User: The target is the RQC P-site tRNA stabilizing factor from Bacillota, possibly just one domain of it.

Target sequence: MRLDKYLKTARILKRRTVSKELADQQRVYVNGKVAKPSTDVKIGDEIRVLFGYRELSVRVLMLQKQVNKNDAALMFEVLEEKIIKKDAPNNG

Starting minibinder, 86 residues: NLKALRERYVKKLSKDVRKAAKIVLKDKKKARRLADKDPYTFAMIAFEFEKAISDEDIDKLEEDKEFNDLMDVALYADYKLNKLNQ

Predicted complex (target, then binder):
């Protein structure tokens, strides 16, 4: 399954443009390698995404083409989540 | 109509984030300069849209130039936040 479709179906990254932009910035990894939106994803793969104020690493559990919103979390296991603290520059 | 759809979701943004979005729509280059100083608020555009916009509507909005301008600035701001914390 394409990485961008998997991320959208699992509701990790709903937008193709976000997936493409993050991949272009080398912020999406599959099994430790920088990935493209077209990268093939398999059950057991580790996906690491740096988006927003967090870094999320998941293991692929399911490859379904469509799942409802309540079932999207069943598609992956969270391996690690790092929250980037709000580190506002000095605005004064 | 894509403009009406975009504006509906812009109105759903939180007050400060909606102000940032309006700046992007008026003057994208100014918004980028402001995002250098306060990247968090501009980055929140992408986060709040991710939560609010339905799967169907997001696919439609990816064809809208102004929505893409919003996402471009928001993702730029998000990149700045990521660099500042890494």
């Amino acid at each position: 399954m394409r990485l961008d479709k998997y991320l959208k179906t699992a509701r990790i990254l709903k937008r193709r443009t976000v997936s493409k932009e993050l991949a272009d910035q080398q912020r999406v990894y599959v099994n430790g390698k920088v990935a493209k939106p077209s990268t093939d994803v398999k059950i057991g793969d580790e996906i690491r995404v740096l988006f927003g104020y967090r870094e999320l690493s998941v293991r692929v559990l399911m490859l379904q083409k469509q799942v409802n919103k309540n079932d999207a979390a069943l598609m992956f296991e969270v391996l690690e989540e790092k929250i980037i603290k709000k580190d506002a520059p000095n605005n004064g | 109509n894509l403009k009406a759809l975009r504006e509906r979701y812009v109105k759903k943004l939180s007050k400060d984030v909606r102000k940032a979005a309006k700046i992007v729509l008026k003057d994208k280059k100014k918004a980028r300069r402001l995002a250098d100083k306060d990247p968090y608020t501009f980055a929140m555009i992408a986060f709040e849209f991710e939560k609010a916009i339905s799967d169907e509507d997001i696919d439609k909005l990816e064809e809208d130039k102004e929505f893409n301008d919003l996402m471009d600035v928001a993702l730029y701001a998000d990149y700045k936040l990521n660099k500042l914390n890494q």

What is the site like?

Expert: It spans helices, strands and loops of the target, including a basic stretch from K14 to R16, a helical surface from T17 to Q25, and an aromatic patch around F51 and Y53. All structures and binding effects here, however plausible, are computed rather than measured.

User: The first trial changes D to W at position 78, in binder helix 6. What happens?

Expert: It underperforms the starting design in silico. Neither has a reliable pose, so contacts cannot say why. The start remains the running best.

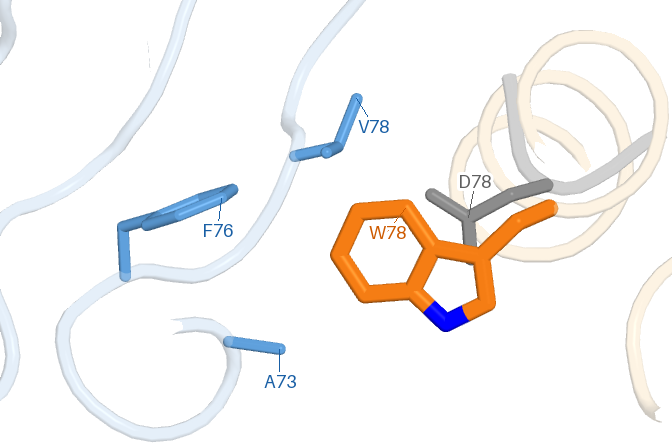
D to W at position 78, with the old binder laid onto the new pose: old side chain gray, new one orange, and target A73, F76 and V78 blue. Dashes in these pictures mark polar contacts in a single prediction; the text follows the consensus of the predictions, so the two can differ.

User: And N to I at position 82, in the same helix?

Expert: The prediction is about level, and the substitution is dropped. The binder still has no dependable placement.

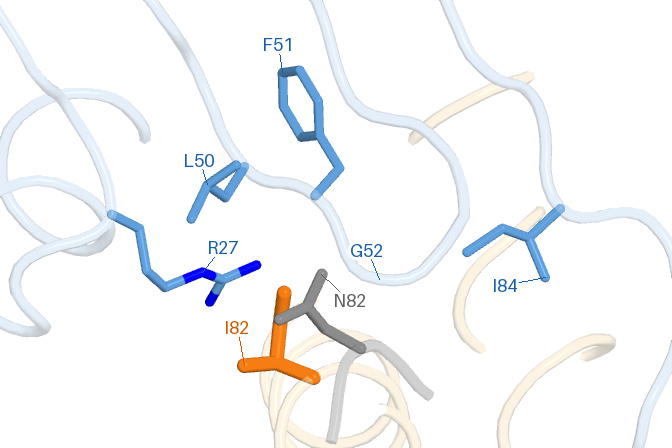
N to I at position 82, with target R27, F51 and G52.

User: What about F to Y at position 47, in helix 4, with M to E at position 71, in helix 6?

Expert: The pair outperforms the start in silico and becomes the running best. A credible pose emerges, with binder Y47 against target Y53 and binder E71 forming a salt bridge with target R15. Charge pairing plausibly helps, but neither substitution can be credited alone.

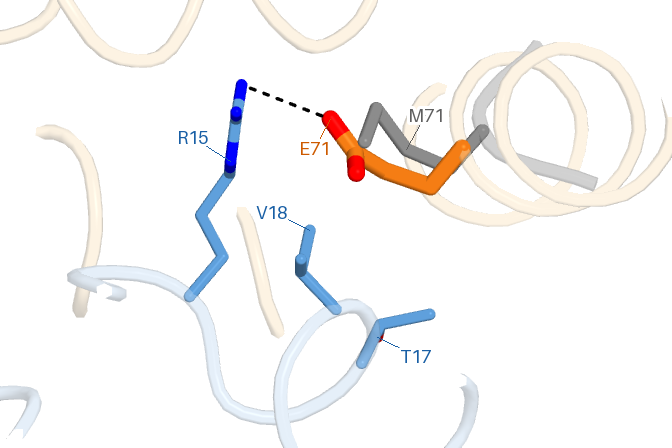
M to E at position 71, with target R15, T17 and V18.

User: Next is L to N at position 75, in helix 6.

Expert: In silico, this underperforms the running best. Binder L75 rests against target V18 and E21, whereas N75 leaves the pose uncertain. A small polar amide probably covers that surface poorly, so leucine stays.

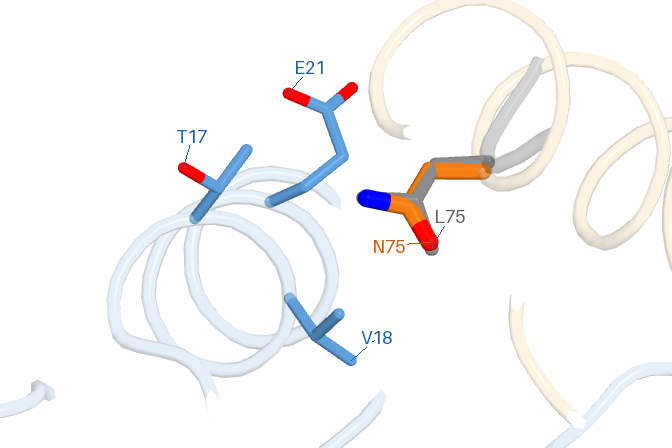
L to N at position 75, laid onto the earlier pose, with target T17, V18 and E21.

User: How does E to W at position 62, in helix 5, fare?

Expert: It underperforms in silico and is discarded. Binder E62 lies against target R15, and with tryptophan no clear pose remains. A bulky neutral ring may suit this basic stretch less than an acid does.

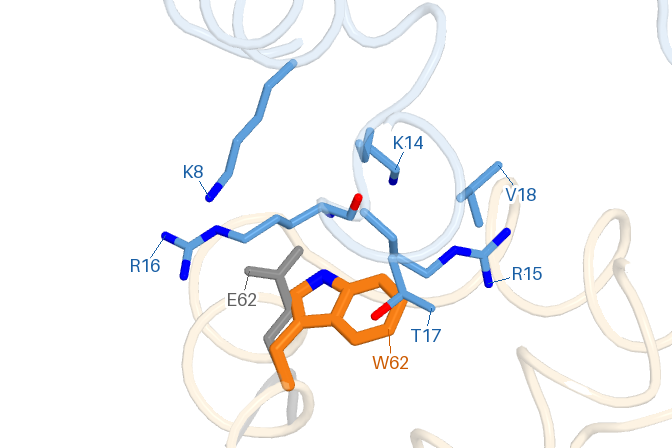
E to W at position 62, laid onto the earlier pose, with target R15, R16 and T17.

User: And L to R at position 75?

Expert: The two roughly tie in silico, so leucine is retained. Arginine touches the same target residues, V18 and E21. Its long aliphatic stem may stand in for leucine in a way asparagine cannot.

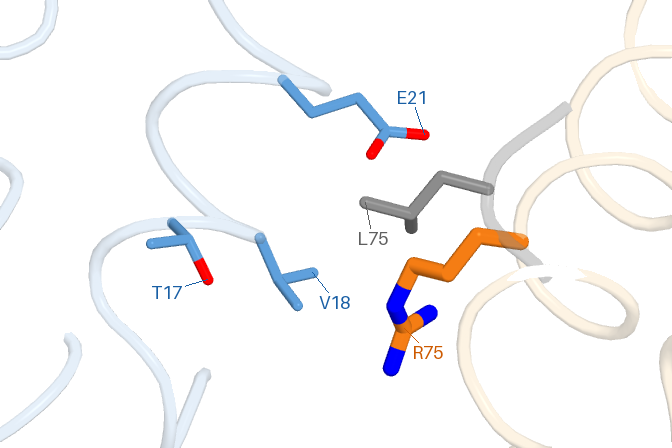
L to R at position 75, with target T17, V18 and E21.

User: What does F to Q at position 67, in helix 6, do?

Expert: It makes little predicted difference and is not kept. Binder F67 leans on target R15, which glutamine only grazes. Elsewhere, binder E50 gains packing and a hydrogen bond to the backbone of R15, and binder T41 hydrogen-bonds to target K86, perhaps compensating.

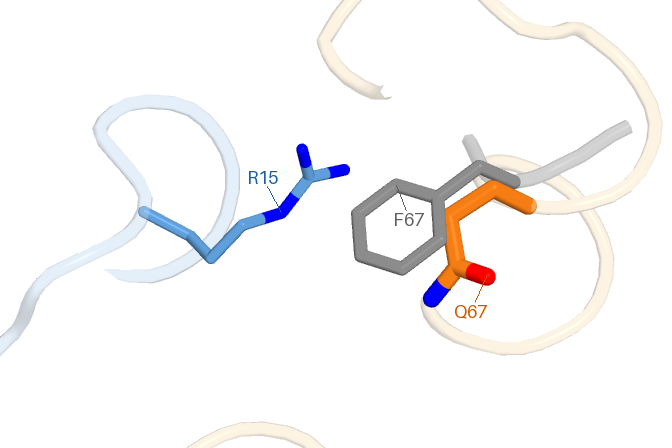
F to Q at position 67, with target R15.

User: How about Y to F at position 79, also in helix 6?

Expert: Phenylalanine underperforms in silico, so tyrosine stays. Binder Y79 sits against target Q25, and removing its hydroxyl leaves no trustworthy pose. That contact alone does not explain the loss.

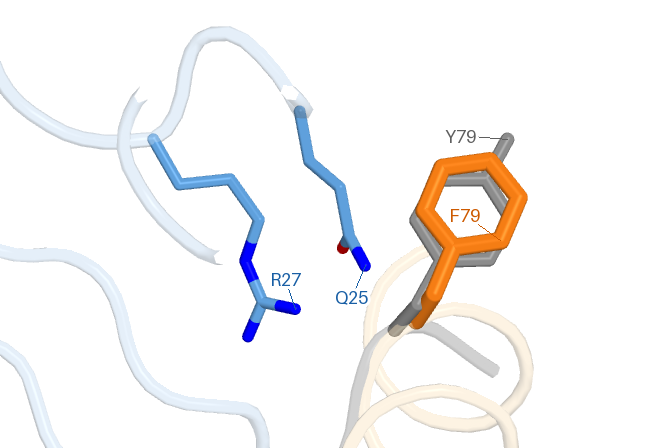
Y to F at position 79, with target Q25 and R27.

User: And F to W at position 49, in helix 4?

Expert: It is about even with the running best in silico and is set aside. Neither ring touches the target consistently. New contacts elsewhere, from binder Y47, I58 and E71 to target F51, K14 and T17 respectively, bring no net benefit.

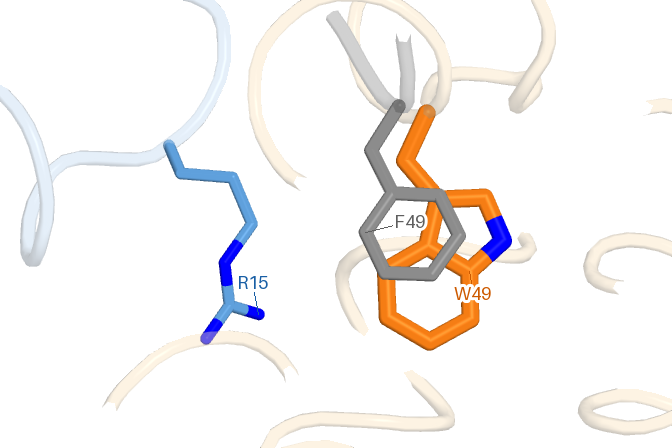
F to W at position 49, with target R15.

User: This trial combines N to D at position 68 with D to N at position 78, both in helix 6.

Expert: The combination underperforms by a wide margin in silico and is rejected. Beforehand, binder N68 has no stable contact, while binder D78 forms a salt bridge with target R27 and a hydrogen bond to the backbone of target G52. Afterward the pose is unreliable. Losing the bridge could matter, but so could the new charge at 68.

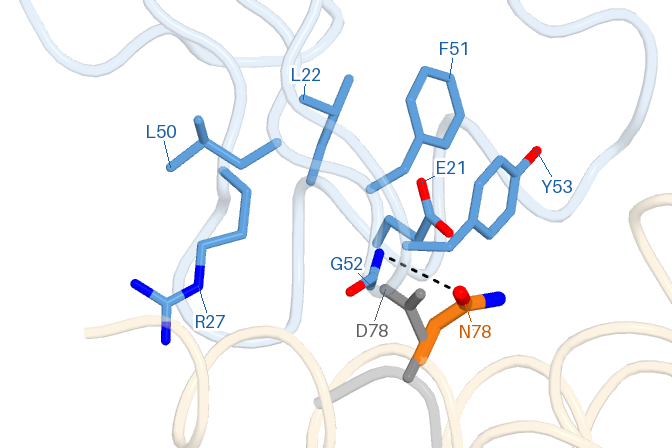
D to N at position 78, with target R27, F51 and G52.

User: What about D to L at position 72, in that helix?

Expert: It far outperforms the running best in silico and takes its place. Aspartate makes no lasting contact, but leucine settles against target T17 and E21. It probably covers their nonpolar portions while removing an acid that could repel E21. Other contacts shift too: binder Y40 replaces Y47 on target Y53, and binder A46 and E50 reach target F51 and L13, while binder I58 and L81 lose packing on target R15 and G52.

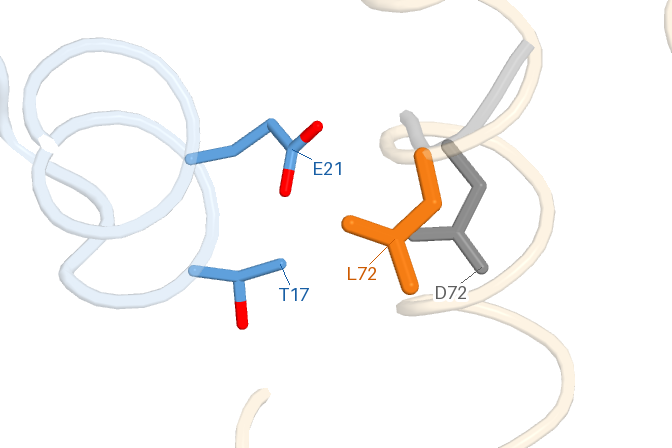
D to L at position 72, with target T17 and E21.

User: And I to V at position 58, in helix 5?

Expert: Valine outperforms isoleucine in silico and is carried forward. It preserves the packing against target K14 and the hydrogen bond from its own backbone to target R15, and now nestles against R15 too. The smaller side chain may allow a closer fit.

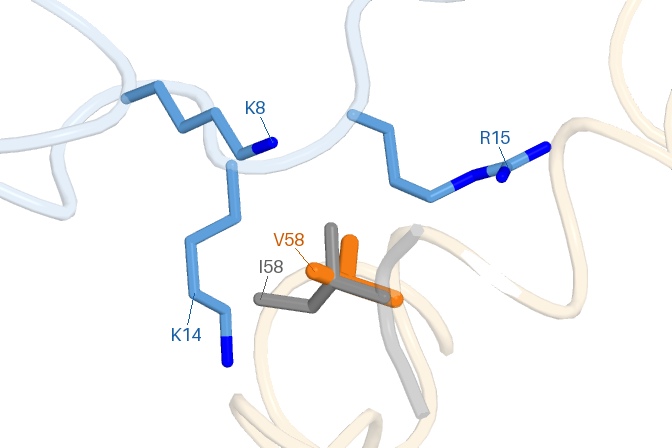
I to V at position 58, with target K8, K14 and R15.

User: Next, Y to K at position 40, in helix 4, comes with L to D at position 72.

Expert: Together they underperform heavily in silico, and neither is kept. Binder position 40 trades packing on target Y53 and P89 for a salt bridge with target D87. Position 72 loses its hold on target T17 and E21, and binder E62 loses a hydrogen bond to the T17 backbone. Undoing the earlier leucine gain likely accounts for much of the drop.

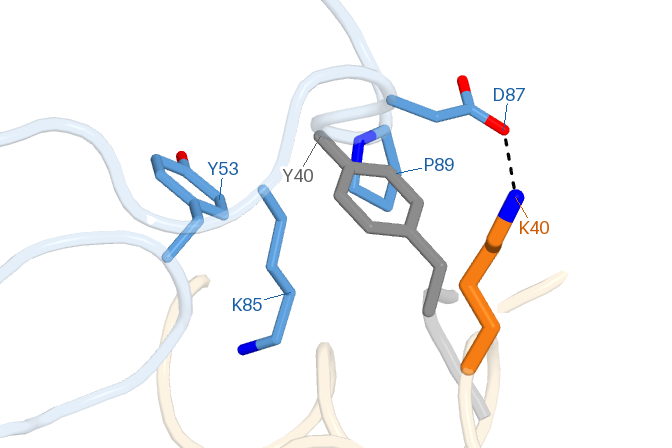
Y to K at position 40, with target Y53, D87 and P89.

User: What if Y to K at position 40 comes with D to I at position 55, in helix 5?

Expert: That pair underperforms in silico and is dropped. Binder K40 makes the same trade, while position 55 exchanges a salt bridge with target R11 for packing on R11 and K14. Binder Y47 regains target Y53, but binder E50 loses its packing and hydrogen bond with target R15. Lysine is suspect in both trials, though never tested alone.

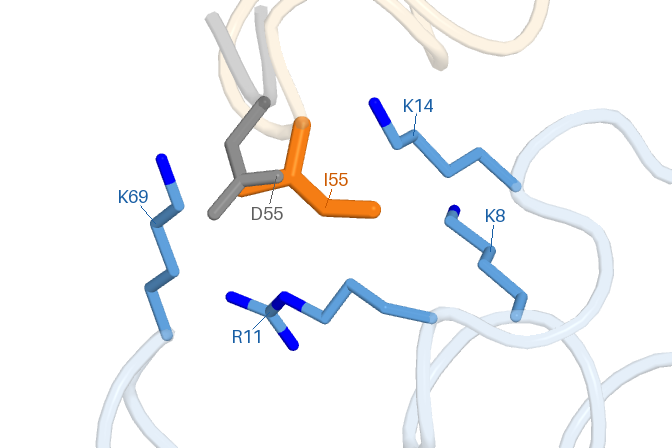
D to I at position 55, with target K8, R11 and K14.

User: And K to E at position 83, in helix 6?

Expert: Predicted performance is essentially unchanged, so lysine stays. Neither residue steadily engages the target, which may be why the charge reversal is tolerated.

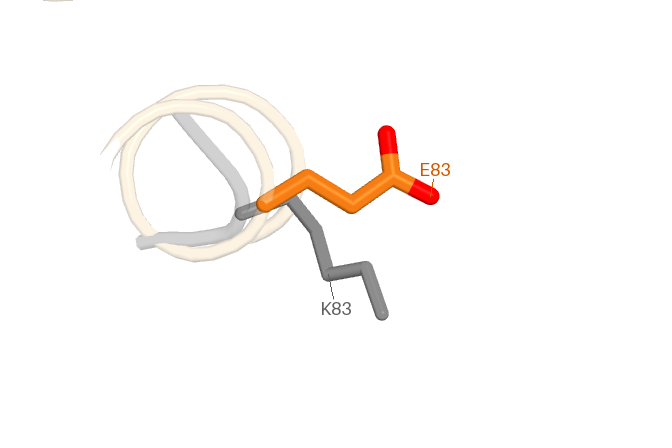
K to E at position 83, with no target residue close enough to draw.

User: How does Y to I at position 79 do?

Expert: In silico it outperforms the running best and is adopted. Isoleucine keeps the contact with target Q25, adds packing against target R27, and hydrogen-bonds to R27 through its own backbone. Binder M44 and D78 gain packing on target G52 and F51, although the D78 salt bridge and the hydrogen bond from binder L75's backbone to Q25 disappear. Since phenylalanine also lacks the hydroxyl, the benefit probably comes from isoleucine's compact, branched shape.

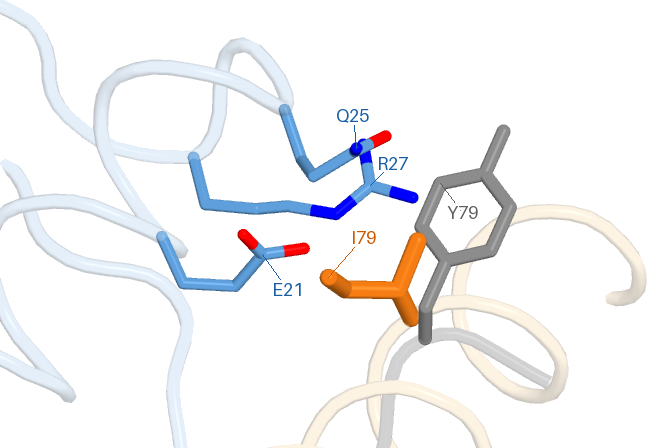
Y to I at position 79, with target E21, Q25 and R27.

User: What about I to E at position 53, in a binder loop?

Expert: It underperforms sharply in silico and is discarded. Binder I53 lies against target R15, with its backbone hydrogen-bonded to target K14, while glutamate yields no convincing pose. Despite the positive charges nearby, this loop may need nonpolar packing to position its backbone.

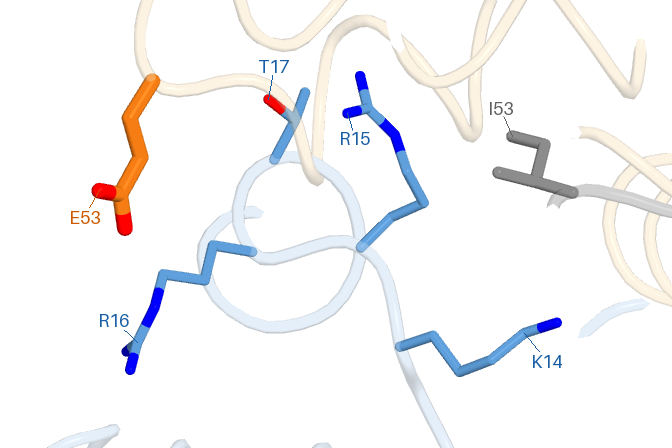
I to E at position 53, laid onto the earlier pose, with target K14, R15 and R16.

User: Which design is best overall?

Expert: The one carrying F to Y at position 47, I to V at 58, M to E at 71, D to L at 72 and Y to I at 79. It far outperforms the start in silico, with a confidently predicted interface.

Final sequence: NLKALRERYVKKLSKDVRKAAKIVLKDKKKARRLADKDPYTFAMIAYEFEKAISDEDVDKLEEDKEFNDLELVALYADIKLNKLNQ

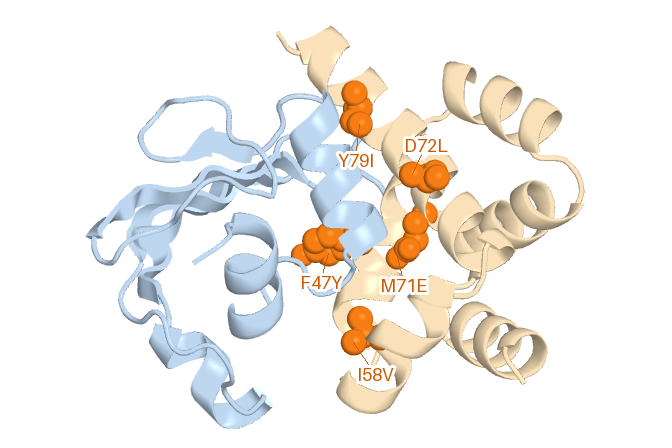
The whole final complex, with the target pale blue, the binder pale orange, and side chains that differ from the start as orange spheres.

User: So what does this target want from a binder?

Expert: The predictions favor acids facing the target's basic residues: binder D55 pairs with target R11, D59 with target K8, and E62 and E71 with target R15. Alongside them, binder E50 hydrogen-bonds to the target backbone, while nonpolar I53 and compact V58 fit against target K14 and R15.

Along the target surface from T17 to R27, they favor aliphatic side chains at binder positions 72, 75 and 79, with leucine at 72 giving the clearest single gain and arginine tolerated at 75. Binder aromatics Y40 and Y47 cover the target patch from F51 to R54, though their individual contributions are not isolated.

The predictions disfavor acids at binder positions 53 and 72, asparagine at 75, tryptophan at 62 or 78, and phenylalanine at 79. Opposite charge alone appears insufficient where the interface depends on close packing.